Substitutions in a nanobody against DNA polymerase subunit beta

The surface this nanobody covers on its target, DNA polymerase subunit beta from Bacteroidota, is a helical face beside a strand and neighboring loops. It mixes hydrophobic side chains with charged ones. All effects on binding described here, like the structures themselves, are computed predictions rather than laboratory measurements.

Target sequence: MALPIEIESNRYKLTELCEKYKVIRLFVFGSLSNGNFNPEKSDVDILAELDEENPVKKGENIMMLWADLEKLFSRKVDLLTSSKMHNPYLQKQIDTTKQLIYDRTSS

Starting nanobody: DVQLVESGGGLVQAGGSLRLSCAASGFTVIDNDMYWGRQAPGKGREWVSGIDKGRGEIAYASSVKGRFTISRDNAKNTLYLQMNNLKPEDTALYYCARLAPFGEDEVLYWGQGTQVTVSS

Backbone model:
Amino acid sequence: MALPIEIESNRYKLTELCEKYKVIRLFVFGSLSNGNFNPEKSDVDILAELDEENPVKKGENIMMLWADLEKLFSRKVDLLTSSKMHNPYLQKQIDTTKQLIYDRTSS
Amino acid sequence: DVQLVESGGGLVQAGGSLRLSCAASGFTVIDNDMYWGRQAPGKGREWVSGIDKGRGEIAYASSVKGRFTISRDNAKNTLYLQMNNLKPEDTALYYCARLAPFGEDEVLYWGQGTQVTVSS
């Protein structure tokens, strides 16, 4: 499955951010993954699995990753760190559209 | 409905102090990991301080350690940031944030912020 051009064109920087913030795996989902992405208006939906157990340090990494992703994409990023959601419609969107874009263990 | 409302910002001289408040509704502050962040004009967001749920373990960014103190008041369901010895570089929009519990739709809920301006 080909990655979206927005992901491929930023691949090096995305790898740098993932290494910086201890990301194990990074996924895109939603409009970027399902072909409905509007480059002028769409948010970027990201799921990140982080390698940090300390809640305070994890919050630091999440907040700083989020800021750097919004800078990278020059738009709003919706950042999630859990793949299990209370909202069943969001859960289905994640399960059916998520696309792996970084995996620390396969580099 | 989760809501975070920051207050207590203002204009202050370098060396002065301010106390920021973050009133929470829709959840209980002591049961959640809570953070303060800030955003200076033309810059990205910066993590400032955090306090975890339960035991209340605390951390600070190195730029504010020894000057800022995070705390919470369970009776008022409010998070605080006491800022002492303020410097011009502390000028920013300050916002509180909550790390979403496992299984929530968003990772962070955060408020609109309160402006702090430190004049030299």

Numbering runs sequentially along each chain, without an antibody scheme. Every substitution is in the binder, and each mutant is built on the running best, initially the starting nanobody.

1. Problem: Does D33->K + Y35->L leave the target bound more firmly than the running best does? Solution: No, less firmly, by prediction. In CDR1, D33 only grazes target P55, while Y35 hydrogen-bonds to that proline's backbone and rests on target G59 and M63. The mutant cannot be placed reliably. Leucine's lack of a hydroxyl may matter, but the lysine could share the blame.

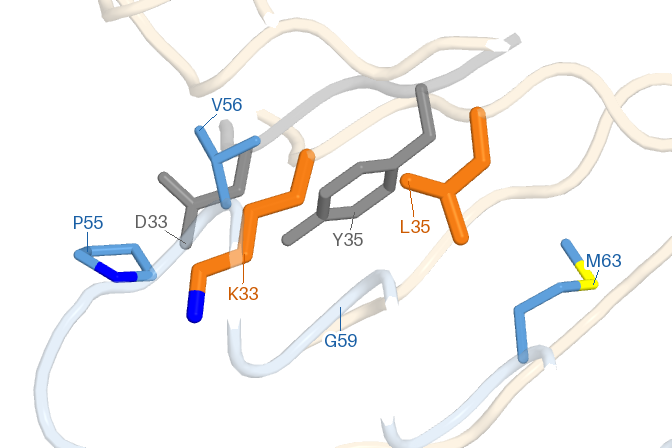
D33->K + Y35->L, with old side chains in gray, new ones in orange, and target P55, V56, G59 and M63 in blue. These views use one predicted model apiece and draw its polar contacts as dashes; a bond that most other predictions lack is treated as absent in the text.

2. Problem: Is G103->R + L108->T an improvement over the running best? Solution: No, it is a predicted step backward. In CDR3, G103 makes backbone hydrogen bonds with target K84 and H86, and L108 lies against target I62, M63 and W66. No dependable pose emerges. Arginine may restrict the loop, or threonine may be too small and polar for the hydrophobic patch.

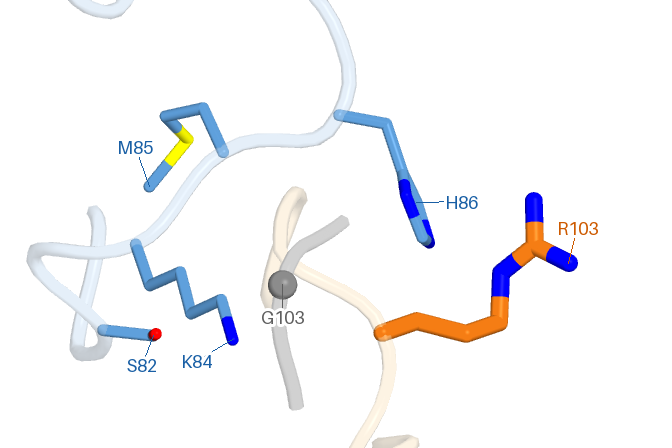
G103->R near target S82, K84, M85 and H86.

3. Problem: Is D52->L likely to make the binder stickier? Solution: No, it is expected to be less sticky. D52 in CDR2 sits against target P55 and V56. Leucine seems a natural match for those nonpolar residues, yet the mutant's placement is uncertain. The contacts do not explain why, though extra bulk is one possibility.

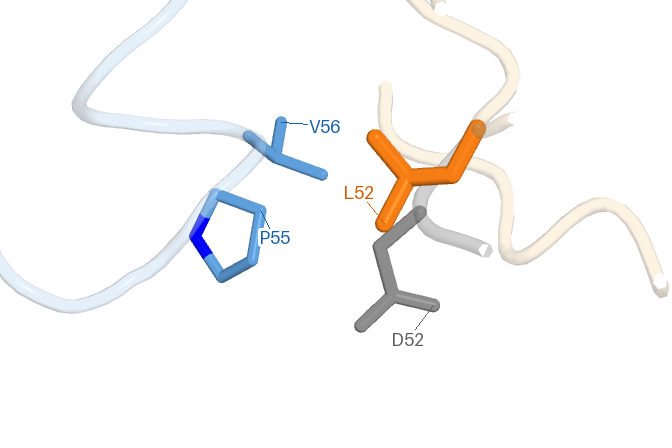
D52->L beside target P55 and V56.

4. Problem: Is the Y35->I mutant a poorer binder than the running best? Solution: Yes, it is modelled as poorer. Isoleucine can reproduce neither tyrosine's hydrogen bond to target P55 nor its flat ring over target G59 and M63, and no trustworthy arrangement is found. Hydrophobicity alone appears insufficient here.

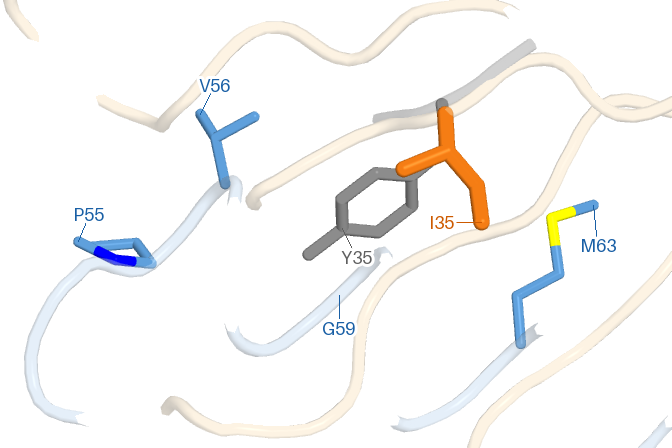
Y35->I with target P55, V56, G59 and M63.

5. Problem: Is the D105->Q mutant a stronger binder than the running best? Solution: Yes, it is predicted to be stronger. In CDR3, D105 hydrogen-bonds to the backbone of target N87 and touches L90. Glutamine instead lies against target L47, L80 and T81 and hydrogen-bonds to Q91. Binder F102 now meets target L80, while binder E106 gains a salt bridge to target K58 and a backbone bond with T81. A longer, neutral side chain probably lets the loop settle along this partly hydrophobic strand. D105->Q is carried forward.

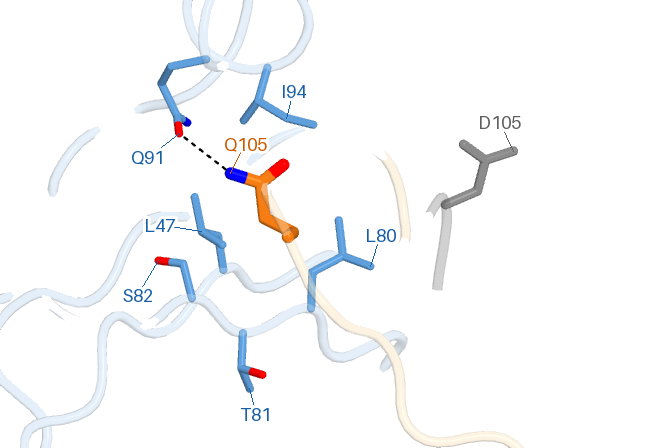
D105->Q, with the old binder laid onto the new pose, among target L47, L80, T81 and Q91.

6. Problem: A quick check on A59->S + E106->D: gain, loss, or wash? Solution: A large predicted loss. A59 in CDR2 scarcely reaches target V56, whereas E106 bonds to both K58 and T81 of the target. The mutant has no reliable pose. The shorter aspartate may strain those bonds, but its effect cannot be separated from the serine's.

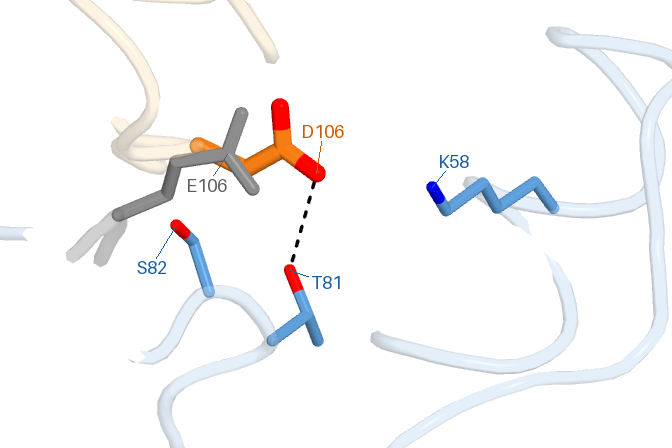
E106->D near target K58, T81 and S82.

7. Problem: Is the target held more firmly with E104->V + E106->D? Solution: No, less firmly in the prediction. E104 in CDR3 rests on target N87, while valine only brushes target T81, S82 and H86. D106 keeps the salt bridge to target K58 and the backbone pairing with T81, but binder F102 leaves target L80. Aspartate can therefore reach the same partners, perhaps at a cost to nearby packing.

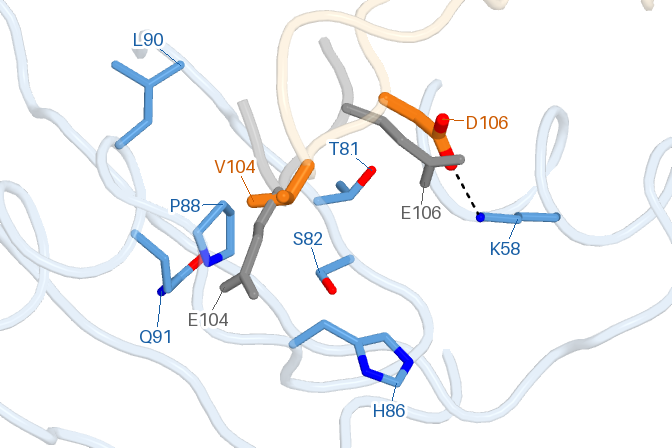
E104->V + E106->D with target K58, T81, S82 and H86.

8. Problem: Does E106->L improve on the running best? Solution: No, it is a computed step backward. Leucine retains a backbone hydrogen bond to target T81 but cannot form the K58 salt bridge. Binder D52, F102 and L108 lose contact with target P55, L80 and I62, respectively. New packing of binder Y35 on target V56 and binder E104 on target K84 does not compensate, suggesting that the glutamate helps position the wider interface.

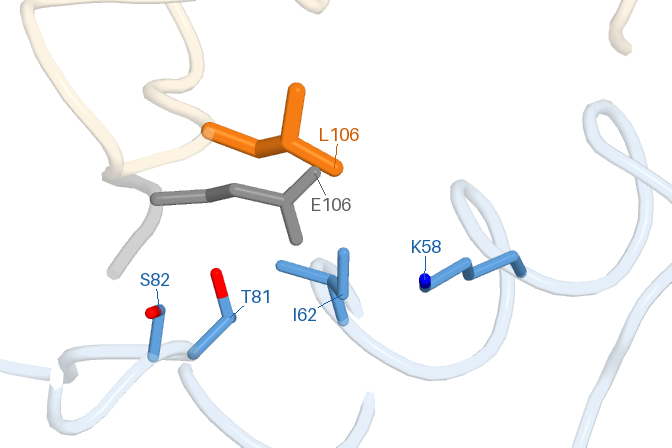
E106->L beside target K58, I62, T81 and S82.

9. Problem: Is Y35->Q + E104->S likely to make the binder stickier? Solution: No, it is predicted to be far less sticky. Y35 bonds to target P55 and covers G59, and E104 touches target N87. The mutant cannot be positioned with confidence. Glutamine can donate a hydrogen bond but has no ring, which fits a preference for tyrosine, although the serine may also contribute.

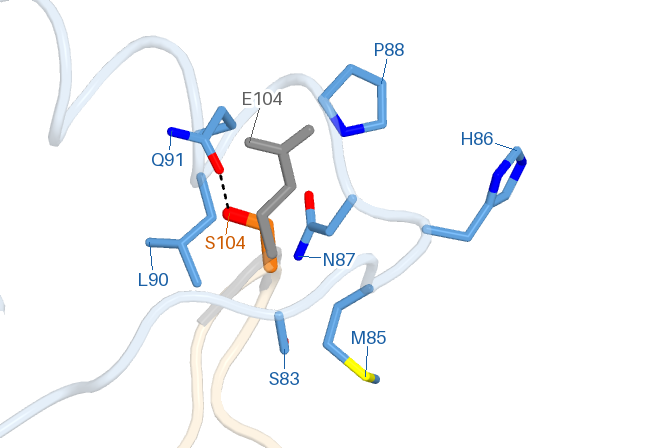
E104->S near target H86, N87, P88 and L90.

10. Problem: Does A59->V + E104->K give a poorer binder? Solution: Yes, poorer as modelled. V59 presses on target V56, which alanine hardly reaches, and binder Y35 gains contact there too. Position 104 trades target N87 for Q91 as its charge reverses. These contacts do not explain the loss, so added packing is no guarantee of a gain.

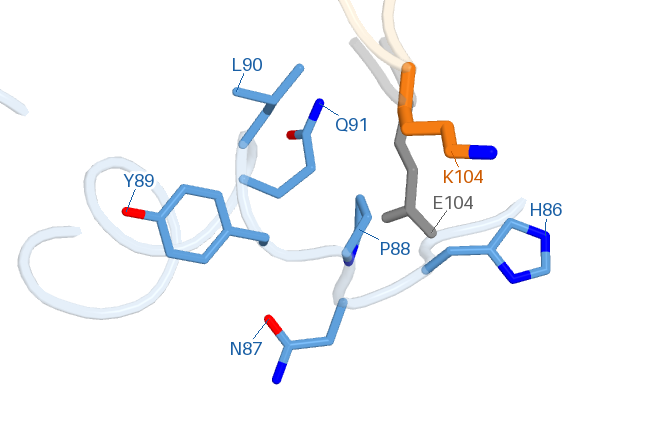
E104->K with target N87, L90 and Q91.

11. Problem: Does A59->F + L108->H give a stronger binder? Solution: No, a far weaker one is predicted. A59 has little contact with target V56, while L108 nestles against target I62, M63 and W66. No credible pose is obtained. Histidine may be too polar for that patch, as threonine may be in mutant 2, or phenylalanine may crowd target V56.

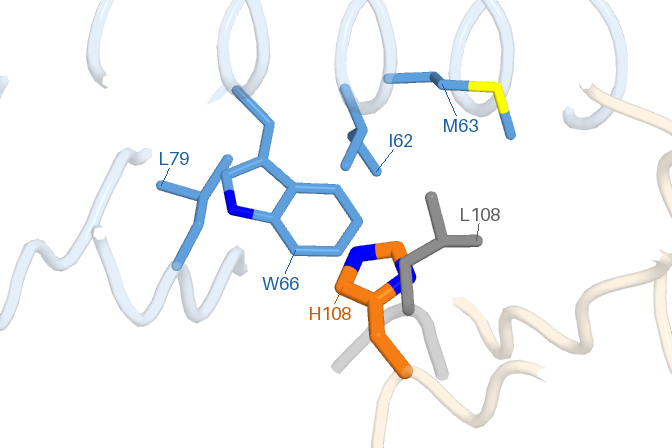
L108->H, with the mutant laid onto the earlier design's pose, near target I62, M63, W66 and L79.

12. Problem: Is F102->M + E106->T a gain, a loss, or a wash? Solution: A large computed loss. F102 leans on target L80, and E106 engages target K58 and T81. Where the mutant sits is unresolved. Short, neutral threonine cannot make the salt bridge, a plausible cause, though the methionine is not tested separately.

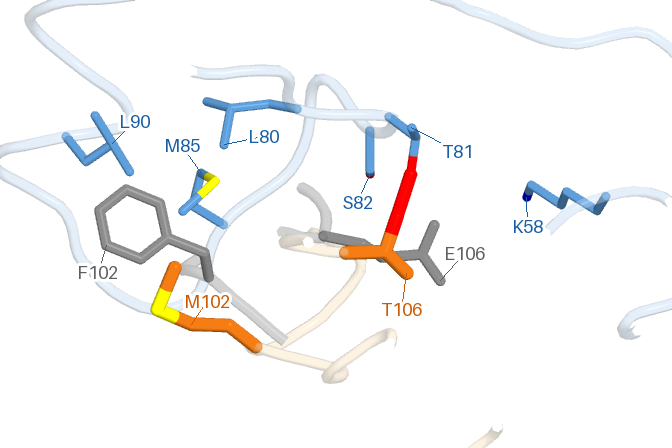
F102->M + E106->T among target K58, L80, T81 and S82.

13. Problem: Does D52->S + E104->V leave the target more firmly bound? Solution: Yes, more firmly, by prediction. S52 keeps aspartate's contact with target P55, and position 104 exchanges packing on target N87 for a backbone hydrogen bond to H86. Shedding charges that lack salt-bridge partners may make burial easier. Neither substitution can be credited alone, and V104 also appears in the losing mutant 7. Both are carried forward.

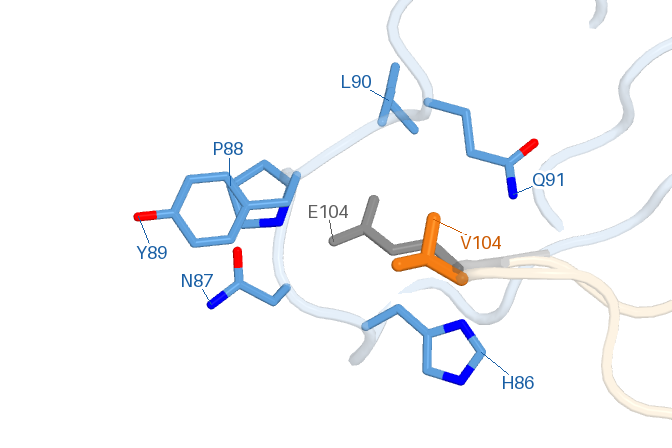
E104->V beside target H86, N87, P88 and L90.

14. Problem: Is Q105->Y + V107->T an improvement over the running best? Solution: Yes, a predicted improvement. Tyrosine keeps glutamine's contacts with target L47, L80 and T81 and extends to S82 and I94. Nearby in CDR3, V107 touches target L80, whereas threonine hydrogen-bonds to the backbone of target L79. The broad ring probably covers more hydrophobic surface, and threonine adds a hydroxyl to a valine-like shape. Their separate shares are unknown, and both are carried forward.

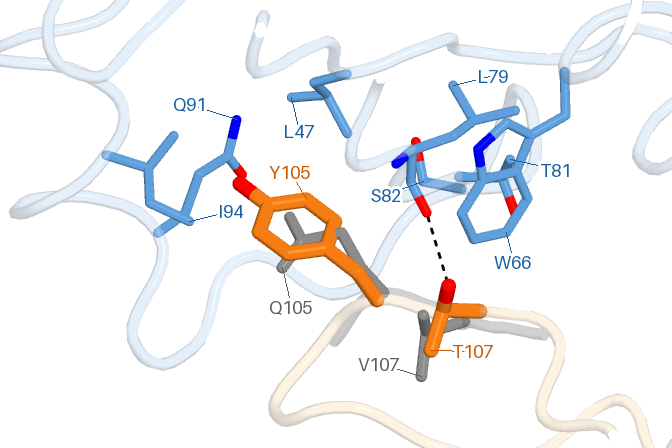
Q105->Y + V107->T with target L47, L79, T81, S82 and I94.

15. Problem: Is F102->V + V104->D likely to make the binder stickier? Solution: No, binding is expected to be about unchanged. Position 102 still touches target L80, and position 104, which meets target L90 in the running best, continues to do so. Both sites seem fairly tolerant in this setting. The pair is not kept.

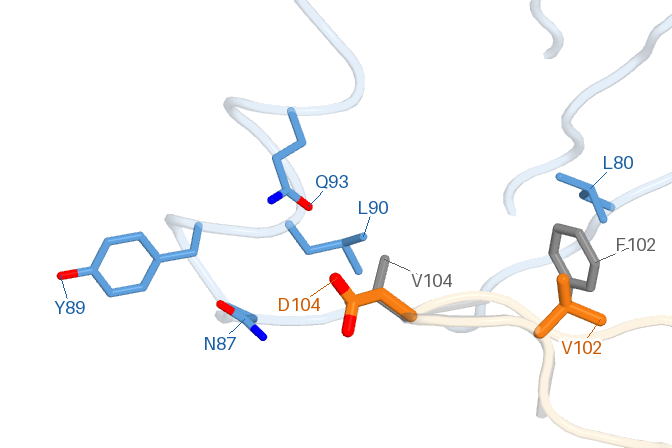
F102->V + V104->D near target L80, N87 and L90.

16. Problem: Is the Y105->T + E106->R mutant a poorer binder? Solution: Yes, far poorer as modelled. Threonine gives up tyrosine's broad footprint around target L47 and I94, touching only L90. Arginine loses the bonds to target K58 and T81, and pairs with target D78 while approaching the like-charged K76. Binder G103 gains a backbone bond with target H86, but binder F102 leaves target L80. The new salt bridge apparently cannot repay the loop's displacement.

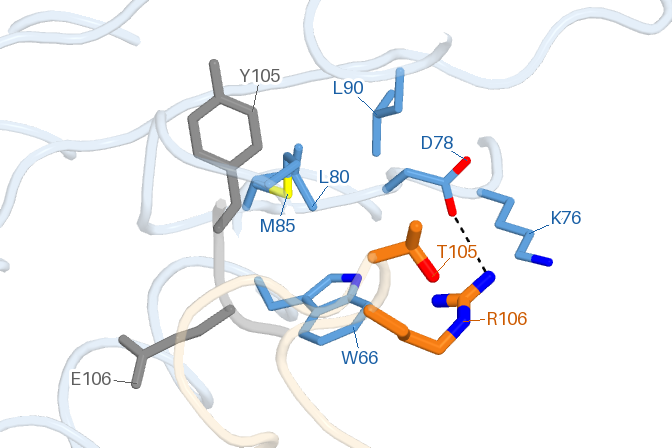
Y105->T + E106->R, with the old binder laid onto the new pose, near target K76, D78, L80 and L90.

17. Problem: Is the E57->Q mutant a stronger binder? Solution: No, it is predicted to be about equivalent. E57 in CDR2 skims target N54 and V56, and glutamine forms a hydrogen bond to N54. At the rim, such a bond may merely replace one with water. The running best stands.

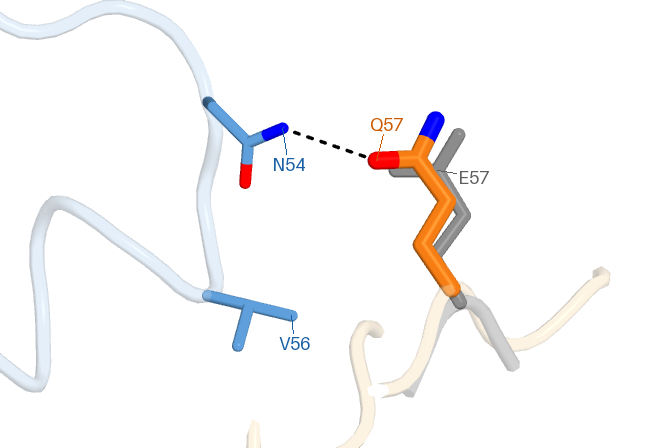
E57->Q beside target N54 and V56.

18. Problem: A quick check on I51->L: gain, loss, or wash? Solution: A computed wash. Either side chain at this CDR2 position only grazes target V56, so the swap probably changes little at the interface. It is not kept.

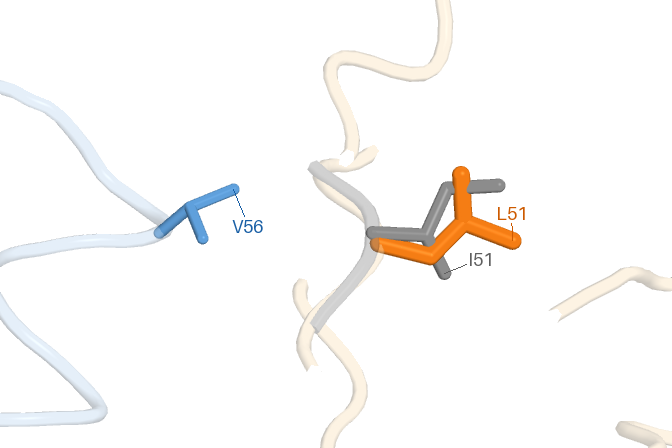
I51->L near target V56.

The overall best is mutant 14, which differs from the start by D52->S + E104->V + D105->Y + V107->T. It is predicted to bind far better than the start, with moderate confidence in the modelled interface.

Final nanobody: DVQLVESGGGLVQAGGSLRLSCAASGFTVIDNDMYWGRQAPGKGREWVSGISKGRGEIAYASSVKGRFTISRDNAKNTLYLQMNNLKPEDTALYYCARLAPFGVYETLYWGQGTQVTVSS

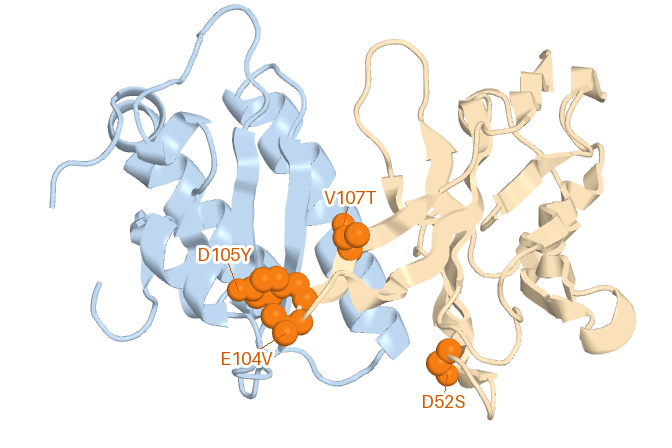
The final complex, with the target pale blue, the binder pale orange, and side chains that differ from the start as orange spheres.

Along the target's strand, the predictions favor a large neutral side chain at binder position 105, glutamate at 106 to pair with target K58 and T81, and threonine at 107 to bond with target L79. On the helical face they favor binder Y35 by target P55, a small polar residue at 52, and hydrophobic L108 against target I62, M63 and W66. Binder W47, L99 and W110 add packing and binder R45 pairs with target E70, though none of these is varied. Binder positions 51, 57, 102 and 104 tolerate some change. The predictions argue against replacing Y35, putting leucine at 52, or removing the negative charge at 106. On the weaker evidence of paired substitutions, they also discourage shortening E106 or making position 108 polar.